The target was a DNA-binding NtrC family response regulator from Acidobacteriota, with the sequence: MNDRPEIRVFVVDDEKVIASTLTTILKHSGFAAVAFTNPLDALSAADEKTPDLLISDVVMPELSGIELAIQLKKKAPSCKVLLFSGQAATADLLASARKGGHDFSLLAKPIHPTDLLNAIRELKN

The starting antibody Fv, numbered sequentially along its heavy (H:) and light (L:) chains, was: VH: EVTLKESGPALVKPTQTLTLTCTFSGFDLIKDSGWIGWIRQPPGKALEWLANIWYNDRKYYNPSLKNRLTISKDTSKNQVVLTMTNMDPVDTATYYCARIIAGGFGVWGQGTMVTVSS VL: DIQMTQSPSSLSASVGDRVTITCLASEDFGESLAWYQQKPGKAPKLLIYAADELRSGVPSRFSGSGSGTDYTLTISSLQPEDFATYYCQQSDNNLGTFGGGTKVEIK

The predicted pose of the binder on its target:
């Protein structure tokens, strides 16, 4: 009998197609994935049930994926974080997070399903 | 346990400004990265969202009421304050404050009835 | 400015019936939709968030579905305590517009 708890994943990207596509891939791979196009909704949802994994775009309106991750780890210190972005504006944001003591993993867009799943496997260690 | 309580006048005259205070306990708006909103319900009518305020002072207003509403917070008192200008009898309603959790209004105050009449 | 059209405005049903309530959005808002139950004289109660996520402590007979502009609340087997008014709400950025409500009455 399979009684393994599902890993709860928040997928956050202000582009609906990206958020929904990644969520579908994760669901097919056995994750309990939930999509958000607004990082503030994701942060608020963590008050009800904390995720085990956050997968988020970095550059978004309202709240960056880095600030989302910082705030989310206050609520769920054991939550793993995987950020993804195009390359252009990310370096300054990551540098600021490192000054605050946060060293988040980053995956470059475009995201291939195999690369996503491999990156997740490396985080769970 | 999170609780919220609305306070303010029960009766307001037309054209006056309504000031409502939401006093909450069981969480800290800054420390818990909280978000508080205001909702009203005229007697026998649907719910109407008014405004939200975040821990980082971001504010959102119902577009149809935006020029009449101001929301603010006093985190040292665990309070959020809503003002609504130029009150009219159609603004008669029960006014609620609520904590936003789980992507919605998860914890509500008991509500306070405000009547607008001459 | 998103408009939420909820239907029906009222319905009559018996205990044990399957009940379906529909909420239509004027535009796609990314599936940040909540469902609430309200009994007379009480504040609303959040049942479902993110269109299909059941809040802790809500009975499993409640479920949400839908995407894009079309959303549905289903009660698989209506119980006596489920006679109430139900509201949908678009809960993106602004936690914005509520639907007009659906009153579920005993037949």
């Amino acid at each position: 009998m399979n009684d393994r708890p599902e890993i709860r994943v928040f997928v956050v990207d202000d582009e609906k197609v990206i958020a929904s596509t990644l969520t579908t891939i994760l669901k097919h791979s056995g994750f309990a994935a939930v999509a958000f196009t607004n990082p503030l909704d994701a942060l608020s949802a963590a008050d009800e049930k904390t995720p085990d994994l956050l997968i988020s775009d970095v550059v978004m309106p309202e709240l960056s994926g880095i600030e989302l991750a910082i705030q989310l780890k206050k609520k769920a210190p054991s939550c793993k974080v995987l950020l993804f972005s195009g390359q252009a504006a990310t370096a300054d944001l990551l540098a600021s997070a490192r000054k605050g003591g946060h060293d988040f993993s980053l995956l470059a867009k475009p995201i291939h399903p195999t690369d996503l799943l491999n990156a997740i496997r490396e985080l769970k260690n | 346990e999170v609780t919220l309580k609305e306070s303010g006048p029960a009766l307001v005259k037309p054209t006056q400004t309504l000031t409502l205070t939401c006093t909450f306990s069981g969480f800290d708006l800054i420390k818990d990265s909280g978000w508080i909103g205001w909702i009203r319900q005229p007697p026998g009518k649907a719910l109407e969202w008014l405004a939200n305020i975040w821990y980082n002072d971001r504010k959102y207003y119902n577009p149809s009421l935006k020029n009449r509403l101001t929301i603010s917070k006093d985190t040292s008192k665990n309070q959020v304050v809503l003002t609504m200008t130029n009150m009219d009898p159609v603004d008669t309603a029960t006014y609620y404050c609520a904590r936003i959790i789980a992507g919605g209004f998860g914890v509500w105050g008991q509500g306070t009835m405000v009547t607008v009449s001459s | 400015d998103i408009q939420m059209t909820q239907s029906p405005s009222s319905l009559s049903a018996s205990v044990g019936d399957r009940v379906t309530i529909t909420c239509l959005a004027s535009e796609d808002f990314g599936e940040s939709l909540a469902w609430y139950q309200q009994k007379p004289g009480k504040a609303p109660k959040l049942l479902i968030y993110a269109a299909d996520e059941l809040r802790s402590g809500v009975p499993s007979r409640f479920s949400g579905s839908g995407s894009g502009t079309d959303y549905t609340l289903t009660i698989s087997s209506l119980q006596p305590e489920d006679f109430a008014t139900y509201y949908c709400q678009q809960s993106d950025n602004n936690l914005g517009t509520f639907g007009g409500g659906t009153k579920v009455e005993i037949k």

All structures, and every judgment of whether a swap altered binding, were computed rather than measured.

The first mutant changed H:alanine 102 to leucine and was predicted to bind far more weakly than the starting design. H:Ala102, in CDR-H3, had only grazed Ser44 and Ala45 on a target helix, and with leucine the complex could not be modelled with confidence. The small methyl group probably lay where a branched side chain had no room. The starting design remained the incumbent.

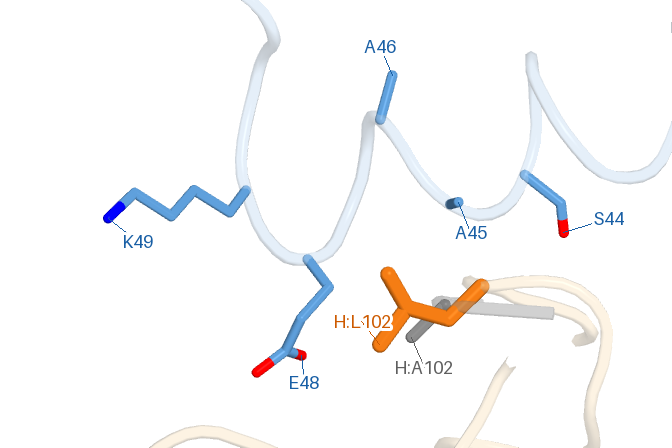
H:alanine 102 (gray) to leucine (orange), overlaid on the earlier pose, with target residues including Ser44 and Ala45 in blue. Only one of the repeated predictions is pictured each time, with dashes for its possible hydrogen bonds; the description keeps to bonds found in a majority of the models.

Swapping L:tyrosine 49 to glycine was predicted to destabilize the complex severely, and the swap was dropped. This framework tyrosine had rested against target Glu48, whereas the mutant had no reliable pose. Glycine leaves no side chain for packing, so the loss suggested that the ring supported the interface despite lying outside the CDRs.

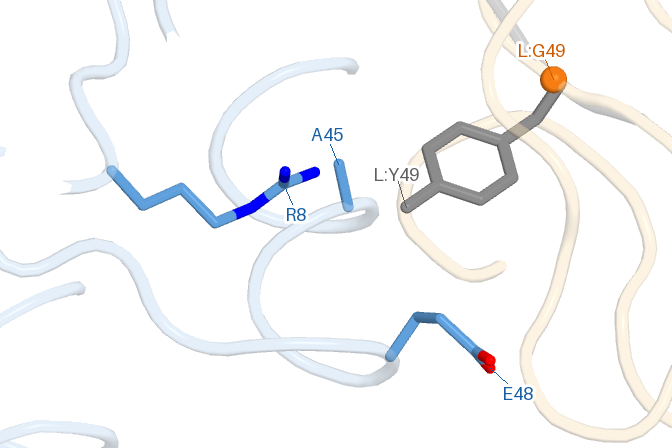
L:tyrosine 49 to glycine, overlaid on the earlier pose beside target Arg8, Ala45 and Glu48.

In CDR-H2, H:arginine 58 to threonine was predicted to be neutral. The arginine had lain against target Glu62 and hydrogen-bonded to its backbone, while the shorter threonine scarcely reached it. Elsewhere, the H:Gly103 backbone gained a hydrogen bond to target Ser44, and L:Glu31 lost its salt bridge to target Lys16. These changes either balanced or mattered little, and the incumbent stayed.

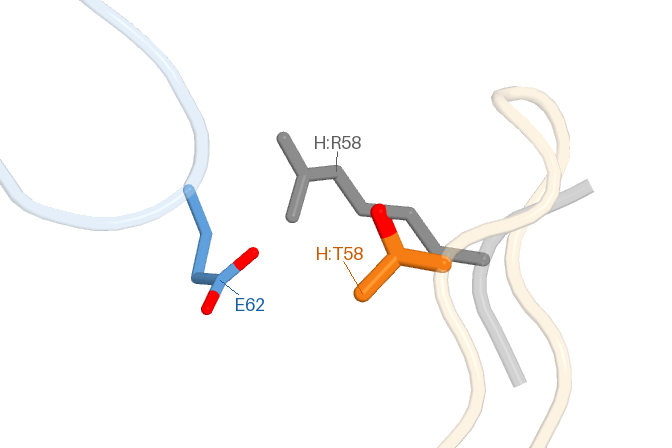
H:arginine 58 to threonine, beside target Glu62.

Predicted binding was weaker after a swap of L:tyrosine 49 to histidine, which was not kept. No trustworthy pose emerged to show what became of the packing on target Glu48. Histidine is aromatic but smaller and more polar than tyrosine, so a ring alone was apparently not enough.

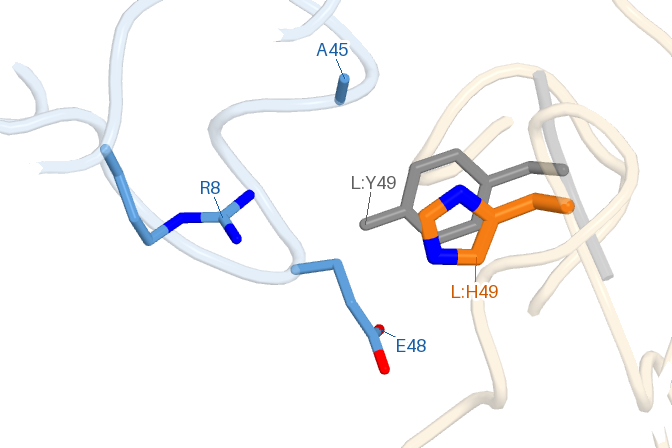
L:tyrosine 49 to histidine, with target Arg8, Ala45 and Glu48.

A mutant changing H:tryptophan 35 to arginine, in CDR-H1, was predicted to bind far more tightly and became the incumbent. Tryptophan had simply packed against target Leu40. Arginine preserved that packing, formed a salt bridge with target Asp41, and hydrogen-bonded to the target's Ser44 and Leu40 backbone. It probably suited this helix because its aliphatic stem could cover the leucine while its charged tip engaged the polar groups alongside.

Neighboring contacts shifted too. H:Tyr55 moved its packing from target Gln71 to Leu40, H:Ile101 settled against target Ser44, and H:Arg58 traded its hydrogen bond to the backbone of target Glu62 for a salt bridge with that residue. The H:Asp32 backbone lost its hydrogen bond to target Lys75.

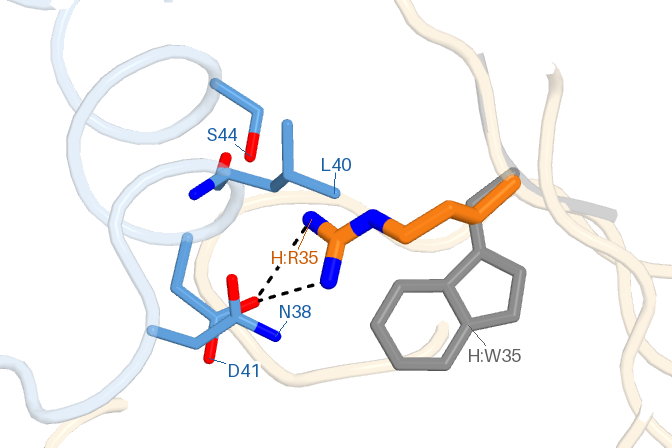
H:tryptophan 35 to arginine, with the earlier binder overlaid on the new pose near target Asn38, Leu40, Asp41 and Ser44.

The next mutant combined H:arginine 58 to tyrosine, L:tyrosine 49 to arginine and L:serine 56 to threonine, and the set was predicted to be strongly deleterious. In the incumbent, H:Arg58 had paired with target Glu62, L:Tyr49 had hydrogen-bonded to target Arg8 and leaned on target Ala45, and L:Ser56 in CDR-L2 had hydrogen-bonded to the backbone of target Glu48. The mutant could not be placed reliably. Losing L:Tyr49 was a plausible cause, given its earlier sensitivity and the positive charge introduced near target Arg8, but the swaps were not separated. None was kept.

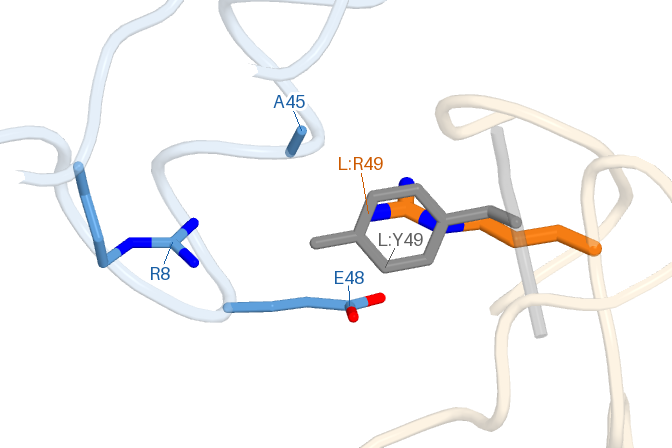
L:tyrosine 49 to arginine, with target Arg8, Ala45 and Glu48.

Changing L:phenylalanine 29 to isoleucine, in CDR-L1, was predicted to stabilize the complex, and this mutant took over as incumbent. Both side chains only brushed target Lys16, so the local contacts did not explain the gain. A hydrogen bond appeared between L:Asn94 and target Asn38, perhaps reflecting a small adjustment of the light-chain loops.

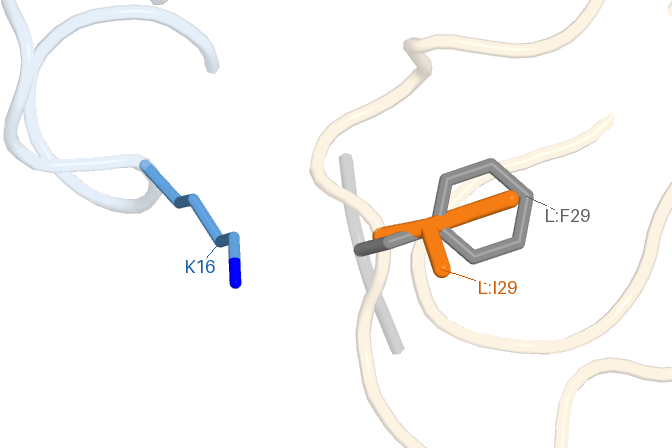
L:phenylalanine 29 to isoleucine, near target Lys16.

The swap of H:alanine 102 to arginine was expected to hurt binding greatly and was discarded. By this stage the alanine sat against target Ala45, with its backbone hydrogen-bonded to target Ser44. Arginine gave no dependable model of the complex. Because a hydrophobic and a charged replacement had both fared so poorly, bulk seemed the likeliest shared problem.

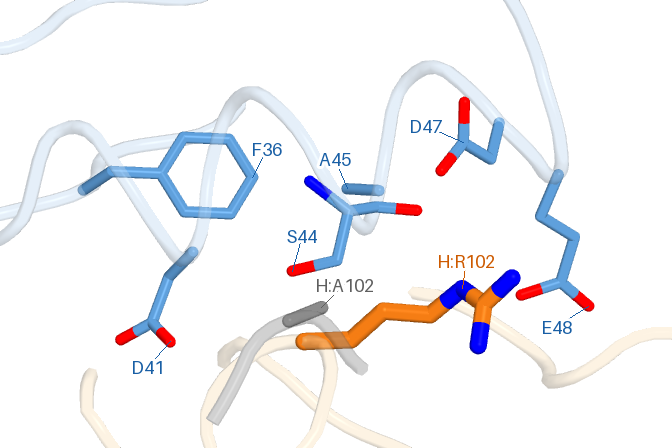
H:alanine 102 to arginine, among target residues including Asp41, Ser44, Ala45 and Glu48.

Predicted binding was essentially unchanged by L:aspartate 92 to serine, in CDR-L3. The aspartate's salt bridge with target Lys16 gave way to a glancing contact, while L:Glu31 gained a hydrogen bond to target Ser20. That bond may have compensated, or the salt bridge may have been worth little, as is common where water competes for the charges. The incumbent kept its aspartate.

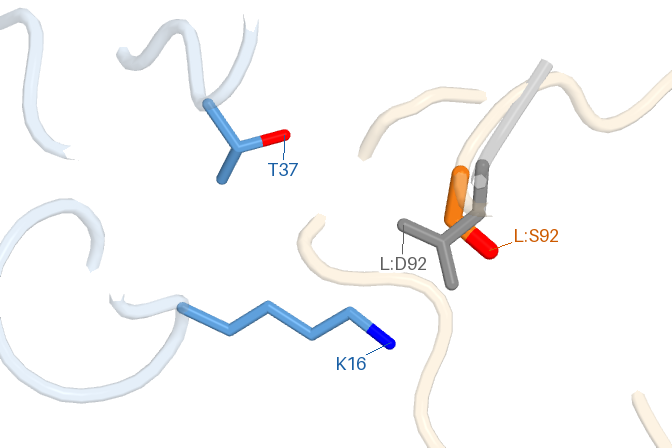
L:aspartate 92 to serine, with target Lys16 and Thr37.

In CDR-H1, H:serine 33 to glutamine was expected neither to help nor to hurt, and it was not adopted. Serine had hydrogen-bonded to target Gln71. Glutamine gave up that bond and lay loosely among the target's Leu40, Leu43, Leu63 and Gln71. The longer side chain thus reached a largely hydrophobic patch, to which its polar amide presumably offered little.

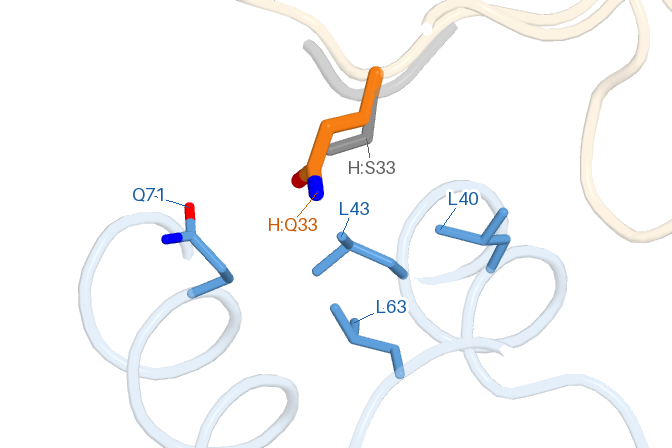
H:serine 33 to glutamine, with target Leu40, Leu43, Leu63 and Gln71.

Together, H:serine 33 to leucine, H:tryptophan 54 to histidine and H:arginine 58 to glycine were predicted to be beneficial, and all three passed into the new incumbent. H:Leu33 exchanged the serine's hydrogen bond for packing against the target's Leu40, Leu43, Leu63 and Gln71. In CDR-H2, H:Trp54 had rested on target Leu40 and Glu62, whereas histidine kept the Glu62 packing and added a hydrogen bond there. H:Gly58 lost the arginine's salt bridge to that glutamate and made no lasting contact.

Elsewhere, H:Asn56 gained a hydrogen bond to target Glu62, L:Arg55 came to lie against target Glu48, and L:Tyr49 ceased packing on target Ala45. Covering the leucine patch with a hydrophobic side chain was a reasonable explanation for the gain, but no mutant isolated it, so the credit belonged to the combination.

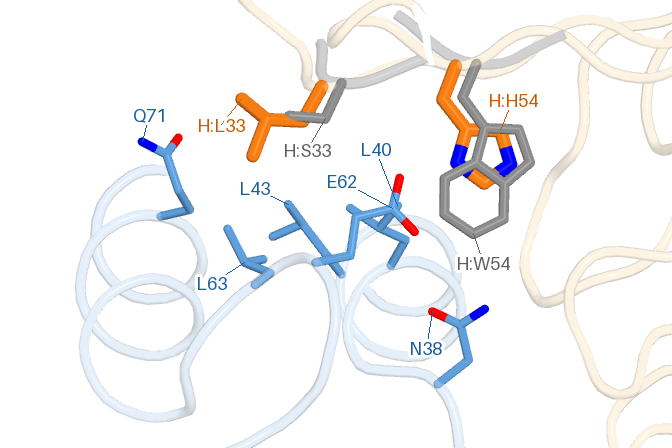
H:serine 33 to leucine and H:tryptophan 54 to histidine, with target residues including Leu40, Leu43, Glu62, Leu63 and Gln71.

A mutant changing H:histidine 54 to aspartate was predicted to bind about as tightly as the incumbent, which was retained. Aspartate made no persistent contact, and target Glu62 lost its hydrogen bonds from H:His54 and H:Asn56. A carboxylate is a poor partner for glutamate, yet the absence of a clear penalty implied that these bonds contributed little.

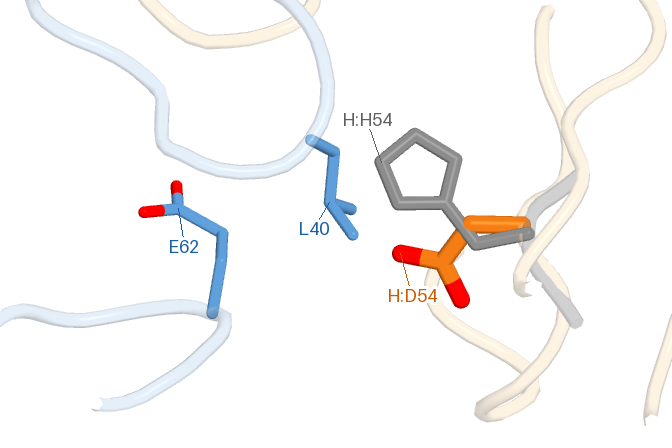
H:histidine 54 to aspartate, near target Leu40 and Glu62.

Swapping L:arginine 55 to histidine, in CDR-L2, left the predicted stability of the complex much the same. Arginine had packed against target Glu48 and formed a salt bridge with it. Histidine hydrogen-bonded to it instead, as now did the L:Ser56 backbone. Hydrogen bonding could apparently stand in for the charge pair, and the incumbent stayed.

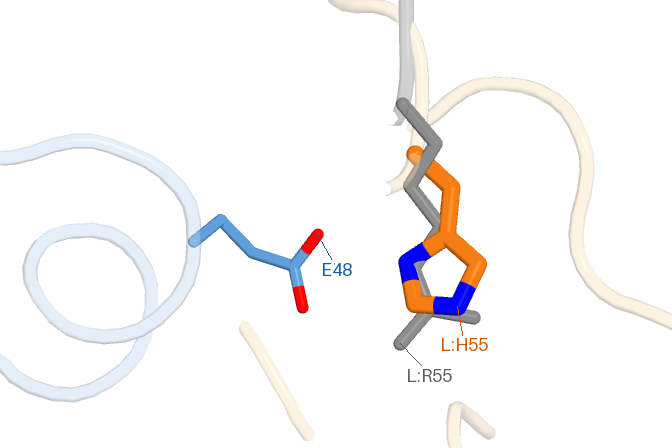
L:arginine 55 to histidine, beside target Glu48.

The combination of H:leucine 33 to tyrosine, L:aspartate 92 to serine and L:glycine 96 to alanine was predicted to be neutral and was not carried forward. Tyrosine covered the same patch as leucine and added a hydrogen bond to target Glu67. L:Ser92 lost the salt bridge and only skimmed target Lys16 and Thr37, while neither L:Gly96 nor L:Ala96, also in CDR-L3, engaged the target steadily. H:Tyr55 gained a hydrogen bond to the backbone of target Glu62, and L:Arg55 lost its packing on target Glu48. The patch seemed able to accept an aromatic ring, although opposing effects could have been hidden in the set.

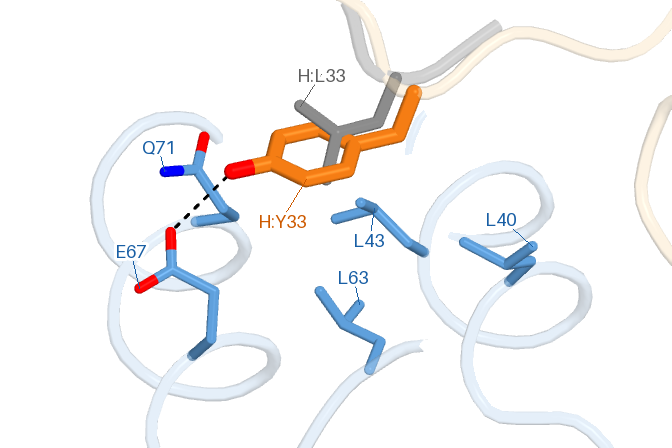
H:leucine 33 to tyrosine, with target Leu40, Leu43, Leu63, Glu67 and Gln71.

In CDR-H3, H:isoleucine 100 to asparagine made no appreciable difference to predicted binding, so isoleucine remained. It had made only faint contact with target Ser44, and asparagine was similarly loose against target Asp41 and Ser44. Tolerance of both a hydrophobic and a polar residue suggested that this side chain did little at the interface.

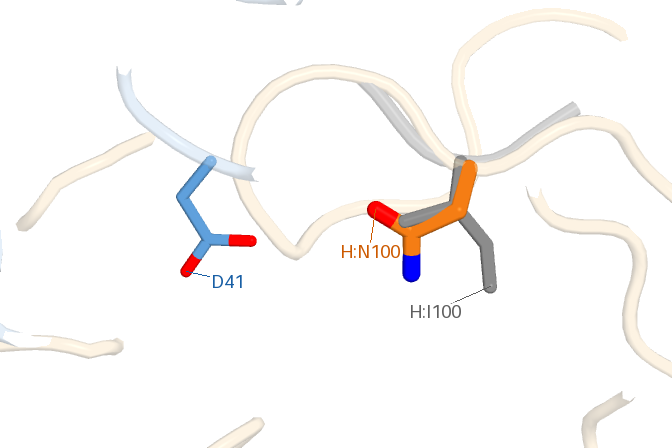
H:isoleucine 100 to asparagine, near target Asp41.

Changing H:tyrosine 55 to glycine, in CDR-H2, was expected to leave binding about where it was, and the incumbent stood. The ring's packing against target Leu40 vanished without replacement, and H:Leu33 no longer packed on target Gln71. The tyrosine may have been dispensable because H:Leu33 and H:Arg35 still covered target Leu40.

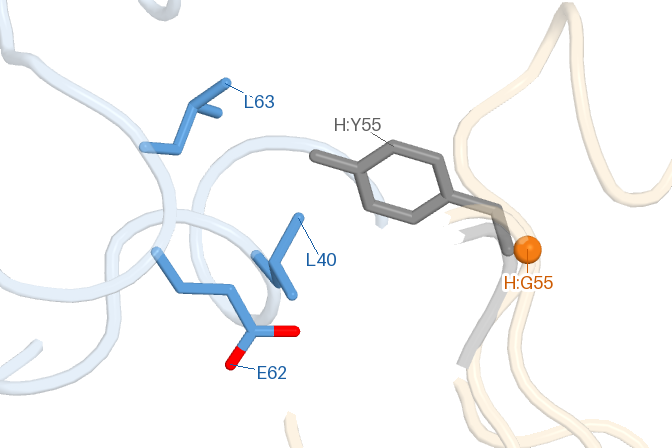
H:tyrosine 55 to glycine, with target Leu40, Glu62 and Leu63.

The best design overall carried H:Leu33, H:Arg35, H:His54, H:Gly58 and L:Ile29, and was predicted to bind far more tightly than the start, with a confidently modelled interface. Its sequence was: VH: EVTLKESGPALVKPTQTLTLTCTFSGFDLIKDLGRIGWIRQPPGKALEWLANIHYNDGKYYNPSLKNRLTISKDTSKNQVVLTMTNMDPVDTATYYCARIIAGGFGVWGQGTMVTVSS VL: DIQMTQSPSSLSASVGDRVTITCLASEDIGESLAWYQQKPGKAPKLLIYAADELRSGVPSRFSGSGSGTDYTLTISSLQPEDFATYYCQQSDNNLGTFGGGTKVEIK

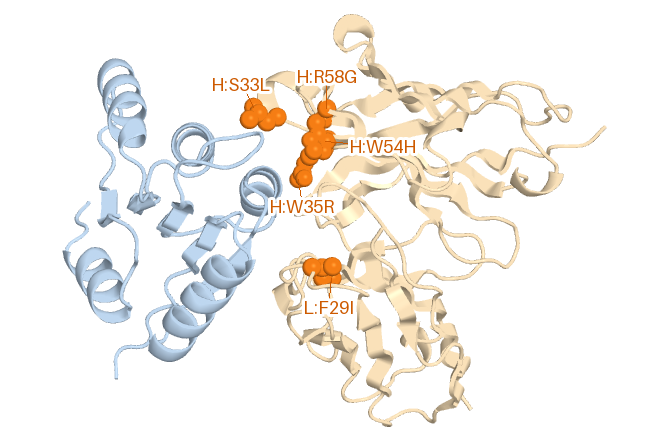
The whole final complex, with the target pale blue, the binder pale orange and side chains that differ from the start as orange spheres.

The predictions favored a binder fitted closely to the target helix running from Leu40 to Glu48. The clearest preferences were for arginine at H:35, joining packing on target Leu40 with polar bonds to target Asp41 and Ser44; a small residue such as alanine at H:102, where the backbone approached the helix; and tyrosine at L:49, against target Arg8 and Glu48. Isoleucine was preferred to phenylalanine at L:29, for unclear reasons. Leucine or tyrosine at H:33 appeared to suit the target's leucine patch, though that evidence came only from combined swaps.

There was more latitude at H:54, H:55 and H:58, near target Glu62, and at H:100, L:55 and L:92, where contacts could change with little predicted effect. The changes to avoid, according to the predictions, were adding bulk at H:102 and replacing the framework tyrosine at L:49.